# Substitutions in a nanobody designed against type II citrate synthase

The target is type II citrate synthase from Gammaproteobacteria.

Target sequence, which may be a single domain of the protein: MAEIKREVRPVEVNYVCDACEKGMMTKSGEMDMQTGEIEHSCLICDHRQSFRWRSYPRIDYVGLDERI

Starting nanobody, numbered sequentially along the chain: QVQLVESGGGSVQAGGSLRLSCAASGSTSSVYAWGWFRQAPGKEREGVAALAEGGRSSYYANSVKGRFTVSLDNAKNTVYLQMNSLKPEDTALYYCAAIVEVPGSPGGPEDTFYWGQGTQVTVSA

Structure prediction before any mutation:
């Protein structure tokens, strides 16, 4: 089979802090390999919150015409 | 539905290397994370390595850092675990997992895990 190419653009994905609703969550620890949890802290209010199998901020790639 | 088939297990002497493969089929475009887990007799299953964020970030248990490398070949829908400098303590049944996000609750405990049947790795002293 032949190569297939698709143009993409980068998008930055952030998570807004659940506590203060203003700061962005930033990875502050390593993954807990038993649960998949990755600890984050809010840059403004220092609230701590974990997300499984993902971290913030991150760069995703989407199609050129894809709405986000 | 994601189907996973592991391969590449076997017996090796301490200090040796093995490469495990996990071939995925089905609705693989919805997988946002991949994991390798292992379970030795009489022990709980433990996470060994993970690819998060669609394969762009890798994580490792402290006991395997620097020795194991996880990778993804998107063209083949196959996840690999390169295991170097193997120790008898690495002896276990190794499982591949695919993690699919539940709509409306991303990253929550309700995310769906799909598991393979496992491949045995035995490391002799």

Nothing here was measured in a binding experiment: the structures and the effects of the substitutions are all computed predictions.

## Design 1: S58->T

Changing the nanobody's S58 to threonine, in CDR2, is computed to be roughly neutral. Threonine keeps the hydroxyl and adds a methyl group, but neither residue makes lasting contact with the target, so the extra carbon probably has nothing to work with. The starting nanobody remains the running best.

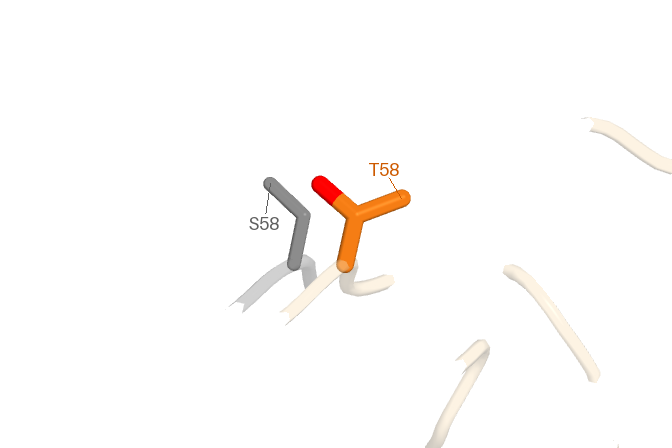
S58->T, with the old side chain in gray and the new one in orange; target residues, blue in close-ups, are too distant to be drawn here. Only one of the repeated predictions is pictured each time, with dashes for its possible hydrogen bonds; the text counts only contacts that most of the models share.

## Design 2: Y32->I

In CDR1, Y32->I is predicted to stabilize the complex. The tyrosine rests against the target's W53 and R54, while the smaller isoleucine only grazes them. Elsewhere, nanobody A50 loses contact with target W53, and nanobody R56 with target Y61. A thinner set of contacts does not explain the gain. I32 is carried forward in the new running best.

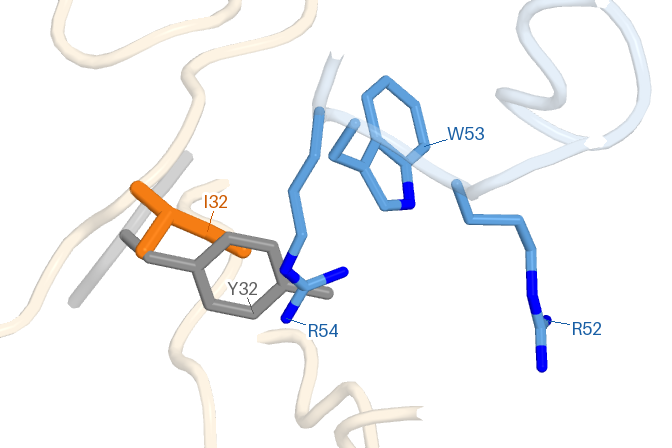
Y32->I beside target residues R52, W53 and R54.

## Design 3: Y59->F

Removing a hydroxyl from CDR2 with Y59->F is computed to be unfavorable. The tyrosine does two jobs, lying against the target's hydrophobic M31 and I38 and hydrogen bonding to its K27. Phenylalanine preserves the hydrophobic contacts but cannot make the hydrogen bond, which suggests that the polar tip matters. Y59 stays.

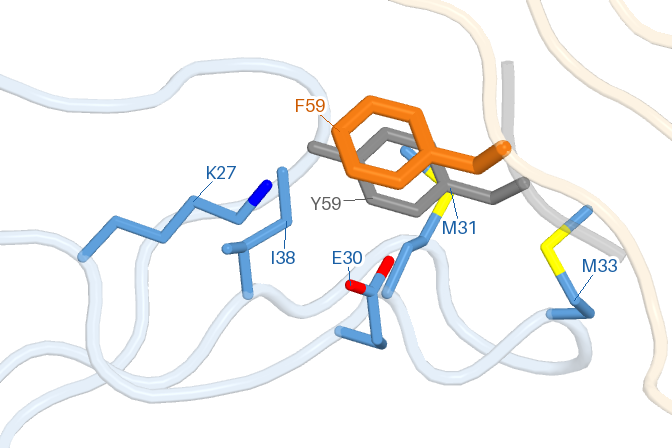
Y59->F with target residues K27, E30, M31, M33 and I38.

## Design 4: A52->W

The CDR2 substitution A52->W is predicted to destabilize the complex severely. Alanine's methyl group sits against the target's W53. With tryptophan, the nanobody cannot be placed reliably on the target, so there are no trustworthy new contacts to interpret. The large indole ring may simply not fit, and the substitution is dropped.

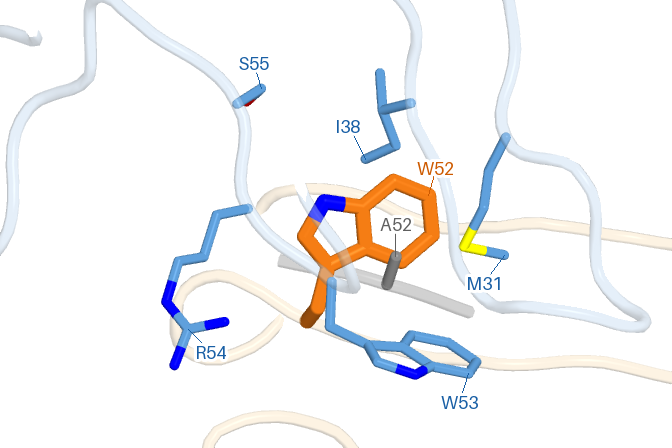
A52->W among target residues M31, I38, W53, R54 and S55.

## Design 5: E53->I

One position along CDR2, E53->I is computed to be unfavorable. The glutamate lies against the target's R54 and hydrogen bonds to both the backbone and the side chain of its S55. Isoleucine has no polar group to offer and makes no persistent target contact. Nanobody Y59 also loses its hydrogen bond to target K27, although nanobody A50 regains contact with target W53. The lost polar interactions are the likely cost, and E53 is retained.

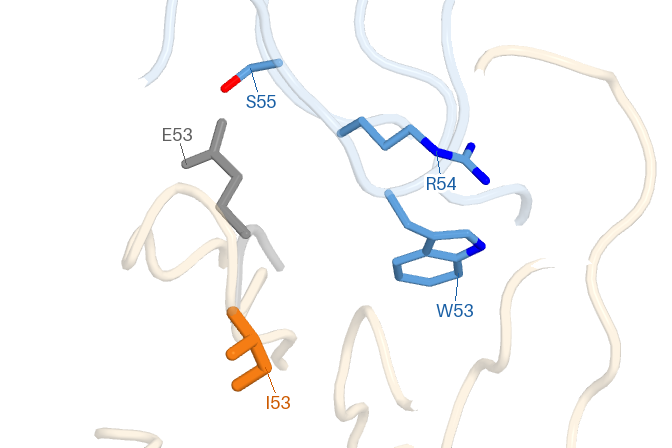
E53->I next to the target's W53, R54 and S55.

## Design 6: P109->H

Replacing P109 in CDR3 with histidine leaves predicted stability about where it was. Neither side chain engages the target steadily in this comparison, and a new contact between nanobody Y59 and target E30 brings no clear benefit. The running best keeps its proline.

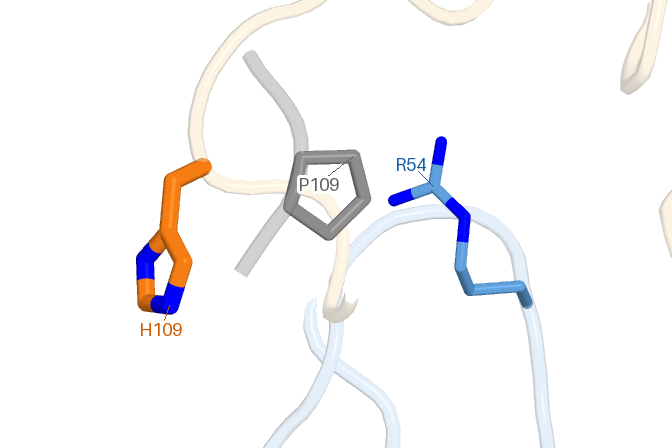
P109->H shown with target R54.

## Design 7: I99->W

Tryptophan in place of I99, also in CDR3, is predicted to destabilize the complex. Isoleucine sits against the target's W53. Tryptophan keeps that contact and reaches target R52 as well, but nanobody E101 no longer rests on target R54. The added bulk may disturb neighboring residues by more than the extra contact repays. I99 stays.

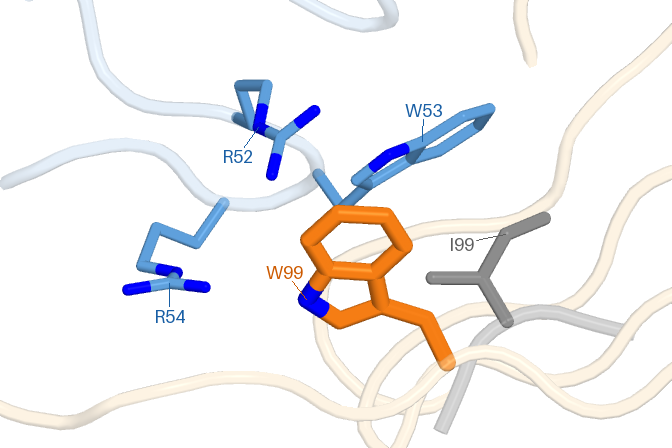
I99->W alongside the target's R52, W53 and R54.

## Design 8: D111->E

Lengthening an acidic CDR3 side chain with D111->E is computed to be favorable. Aspartate forms a salt bridge with the target's R54. Glutamate, longer by one methylene group, pairs with both R52 and R54 of the target and lies against the W53 between them. The extra reach plausibly lets the same charge make better use of this basic patch.

Elsewhere, nanobody E53 gains a salt bridge to target K27 and nanobody Y59 meets target E30, while nanobody E101 loses its packing against target R54. E111 joins I32 in the running best.

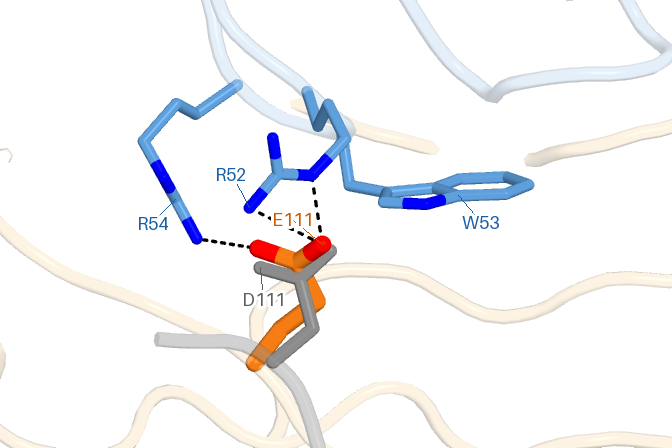
D111->E with target residues R52, W53 and R54.

## Design 9: I32->Y

Restoring the original CDR1 tyrosine with I32->Y is predicted to destabilize the complex strongly. In the running best, isoleucine touches the target's W53. Tyrosine contacts both W53 and R54 and hydrogen bonds to the latter. Nanobody A50 also gains contact with target W53, and nanobody R56 a hydrogen bond to the backbone of target I59.

The salt bridge from nanobody E53 to target K27 disappears, but the contacts give no clear account of so large a penalty. As in design 2, the residue that touches more fares worse, and I32 is kept.

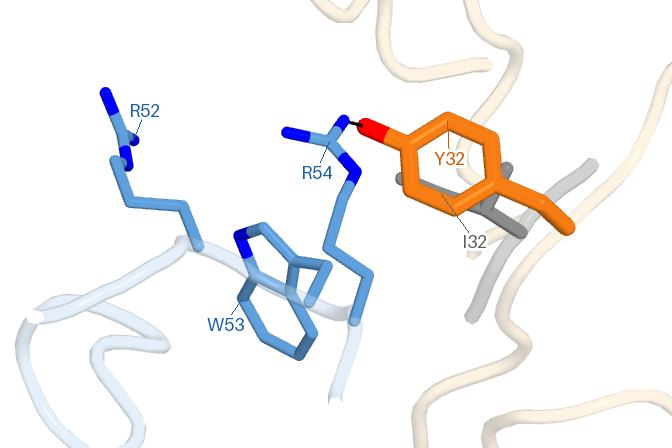
I32->Y near the target's R52, W53 and R54.

## Design 10: E110->G

E110->G, in CDR3, makes no appreciable difference to computed stability. The glutamate only brushes the target's R54, whereas glycine hydrogen bonds to that arginine through its backbone. The acidic side chain appears dispensable here, but with nothing gained, the running best is unchanged.

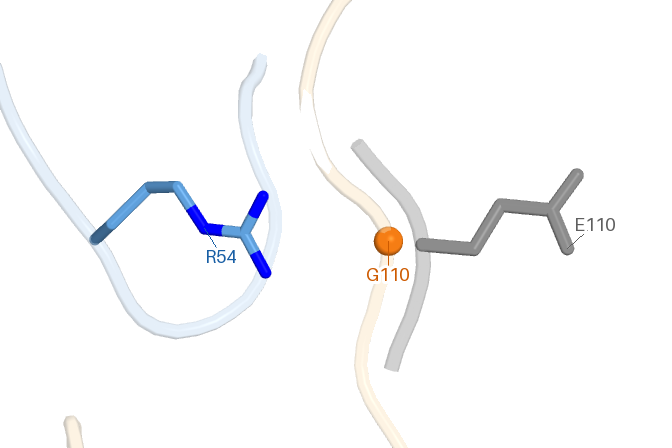
E110->G beside target R54.

## Design 11: Y59->M

Back in CDR2, Y59->M is computed to be highly unfavorable. The tyrosine now contacts the target's E30, M31 and I38 and hydrogen bonds to its K27. Of these partners, methionine keeps only M31. The losses spread, as nanobody A50 leaves target M31 and nanobody E53 gives up its salt bridge to target K27 and its packing against target S55. A flexible chain seems a poor stand-in for a rigid ring that may also brace its neighbors. Y59 remains.

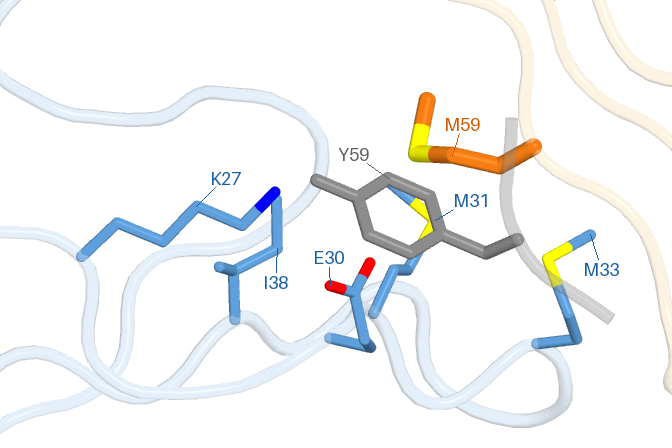
Y59->M amid target residues K27, E30, M31, M33 and I38.

## Design 12: Y59->R

Arginine at the same site, Y59->R, is predicted to destabilize the complex. It forms a salt bridge with the target's E30 and lies along E30, M31 and M33, but lacks tyrosine's hydrogen bond to K27 and its contact with I38.

Nanobody A50 shifts from target M31 to M33, and the backbone of nanobody G47 gains a hydrogen bond to target Q34. Nanobody E53 suffers the same losses as in design 11. The new charge pair apparently cannot make up for what tyrosine provides, so the running best stands.

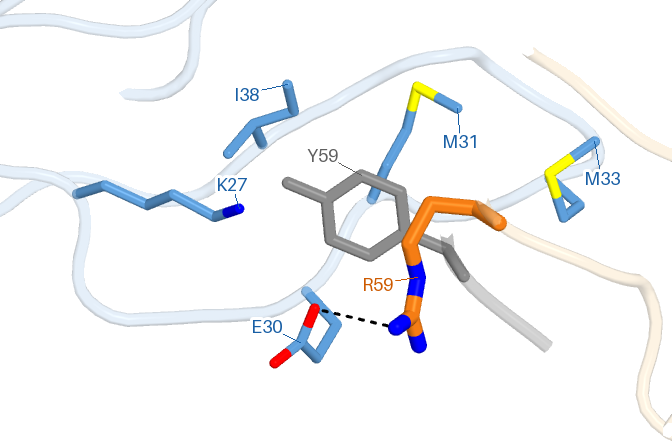
Y59->R with the target's K27, E30, M31, M33 and I38.

## Design 13: A52->L

The CDR2 substitution A52->L is predicted to stabilize the complex. Alanine by now makes only glancing contact with the target's W53, while leucine settles against its M31, W53 and R54. A medium-sized, branched hydrophobic side chain probably fills space that a methyl group leaves empty.

Around it, nanobody A50 gains contact with target W53, and nanobody R56 hydrogen bonds to the backbone of target I59. Nanobody E53 trades its K27 salt bridge and S55 packing for contact with the target's R58, and nanobody Y59 leaves target E30. L52 enters the running best alongside I32 and E111.

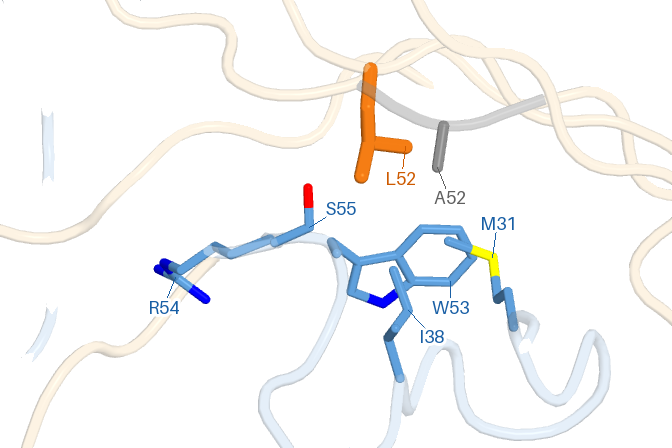
A52->L among the target's M31, I38, W53, R54 and S55.

## Design 14: L52->W

Enlarging that side chain with L52->W is computed to be very unfavorable. Tryptophan keeps leucine's contact with target M31 but touches I38 in place of W53 and R54. Nanobody A50 loses the target's M31 and W53, nanobody Y59 stops leaning on target K27, and both, along with nanobody F37, pick up target M33. This rearrangement suggests that the ring cannot fit where leucine does, in line with design 4. L52 is retained.

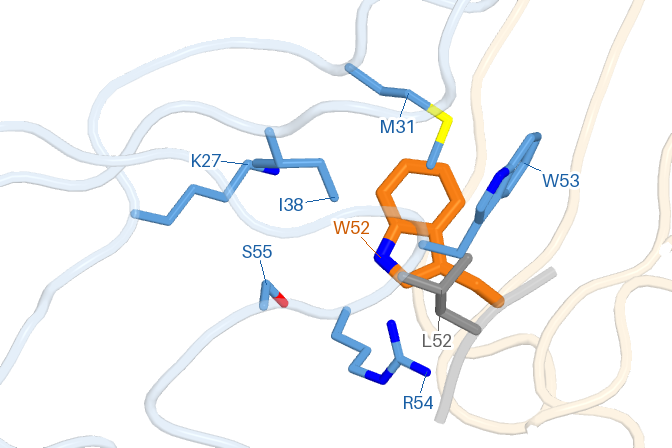
L52->W with target residues K27, M31, I38, W53, R54 and S55.

## Design 15: L52->F

Phenylalanine in place of L52 is predicted to destabilize the complex sharply. Like tryptophan, it contacts the target's M31 and I38 and lets go of W53 and R54, while nanobody A50 again loses target M31.

Target R54 gains a salt bridge from nanobody E101 and a hydrogen bond with the backbone of nanobody P109, and nanobody Y59 reaches target E30, but these do not compensate. Even a single flat ring seems poorly shaped for this space. Leucine stays.

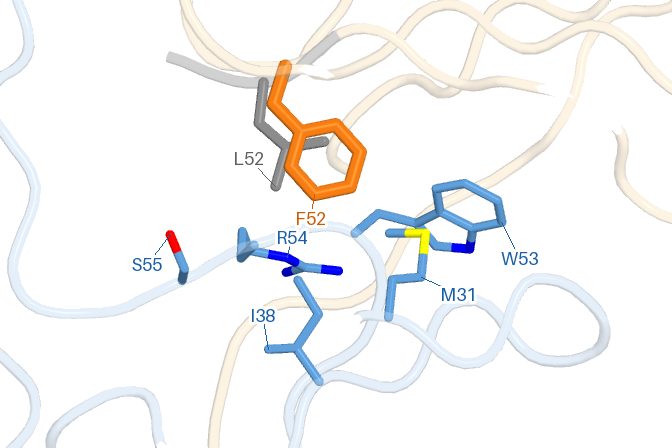
L52->F beside target residues M31, I38, W53, R54 and S55.

## Design 16: E101->Q

Removing a CDR3 charge with E101->Q is computed to be essentially neutral. The glutamate hardly reaches the target's R54 in the running best, while glutamine forms a hydrogen bond to it. That bond may roughly offset the lost charge attraction, or the position may matter little. The substitution is not carried forward.

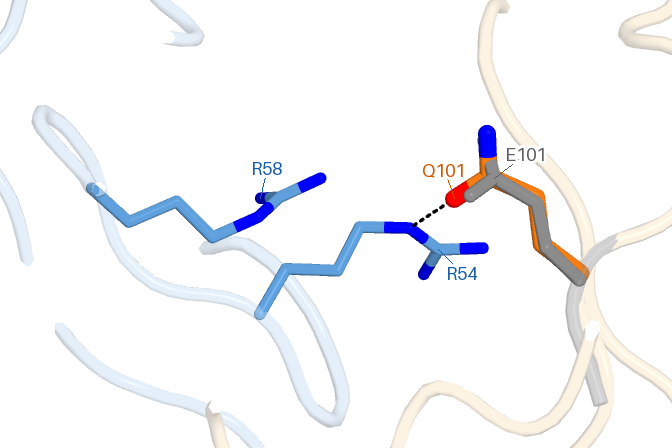
E101->Q with the target's R54 and R58.

## Y32->I, A52->L and D111->E together

The best design overall comes from design 13 and carries one substitution in each CDR. It is computed to be far more favorable than the starting nanobody, and its interface is predicted with confidence.

Final sequence: QVQLVESGGGSVQAGGSLRLSCAASGSTSSVIAWGWFRQAPGKEREGVAALLEGGRSSYYANSVKGRFTVSLDNAKNTVYLQMNSLKPEDTALYYCAAIVEVPGSPGGPEETFYWGQGTQVTVSA

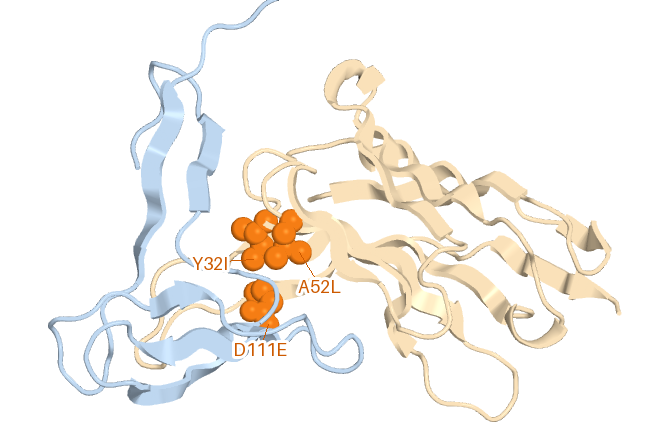
The whole final complex, with the target in pale blue, the nanobody in pale orange and the substituted side chains I32, L52 and E111 as orange spheres.

## What this target wants from a binder

The predictions favor a hydrophobic surround for the target's W53, supplied here by nanobody A33, F37, A50, L52, I99 and F113. Fit appears to count for more than bulk. At nanobody position 52, leucine spans the target's M31, W53 and R54 and does better than alanine. Isoleucine is preferred to tyrosine at position 32, for reasons the contacts leave unclear.

Around that core, the predictions favor polar groups with the reach to meet their partners. Glutamate at nanobody position 111 pairs with the target's R52 and R54, and glutamate at 53 hydrogen bonds to its S55. Tyrosine at 59 offers a ring to the target's M31 and I38 and a hydroxyl to its K27. Nanobody G47 and R56 hydrogen bond to the target backbone at M33 and I59, respectively, though neither was varied.

The predictions argue against phenylalanine or tryptophan at nanobody position 52, tryptophan at 99, tyrosine at 32, isoleucine at 53, and phenylalanine, methionine or arginine at 59. They are largely indifferent to the substitutions tried at 58, 101, 109 and 110.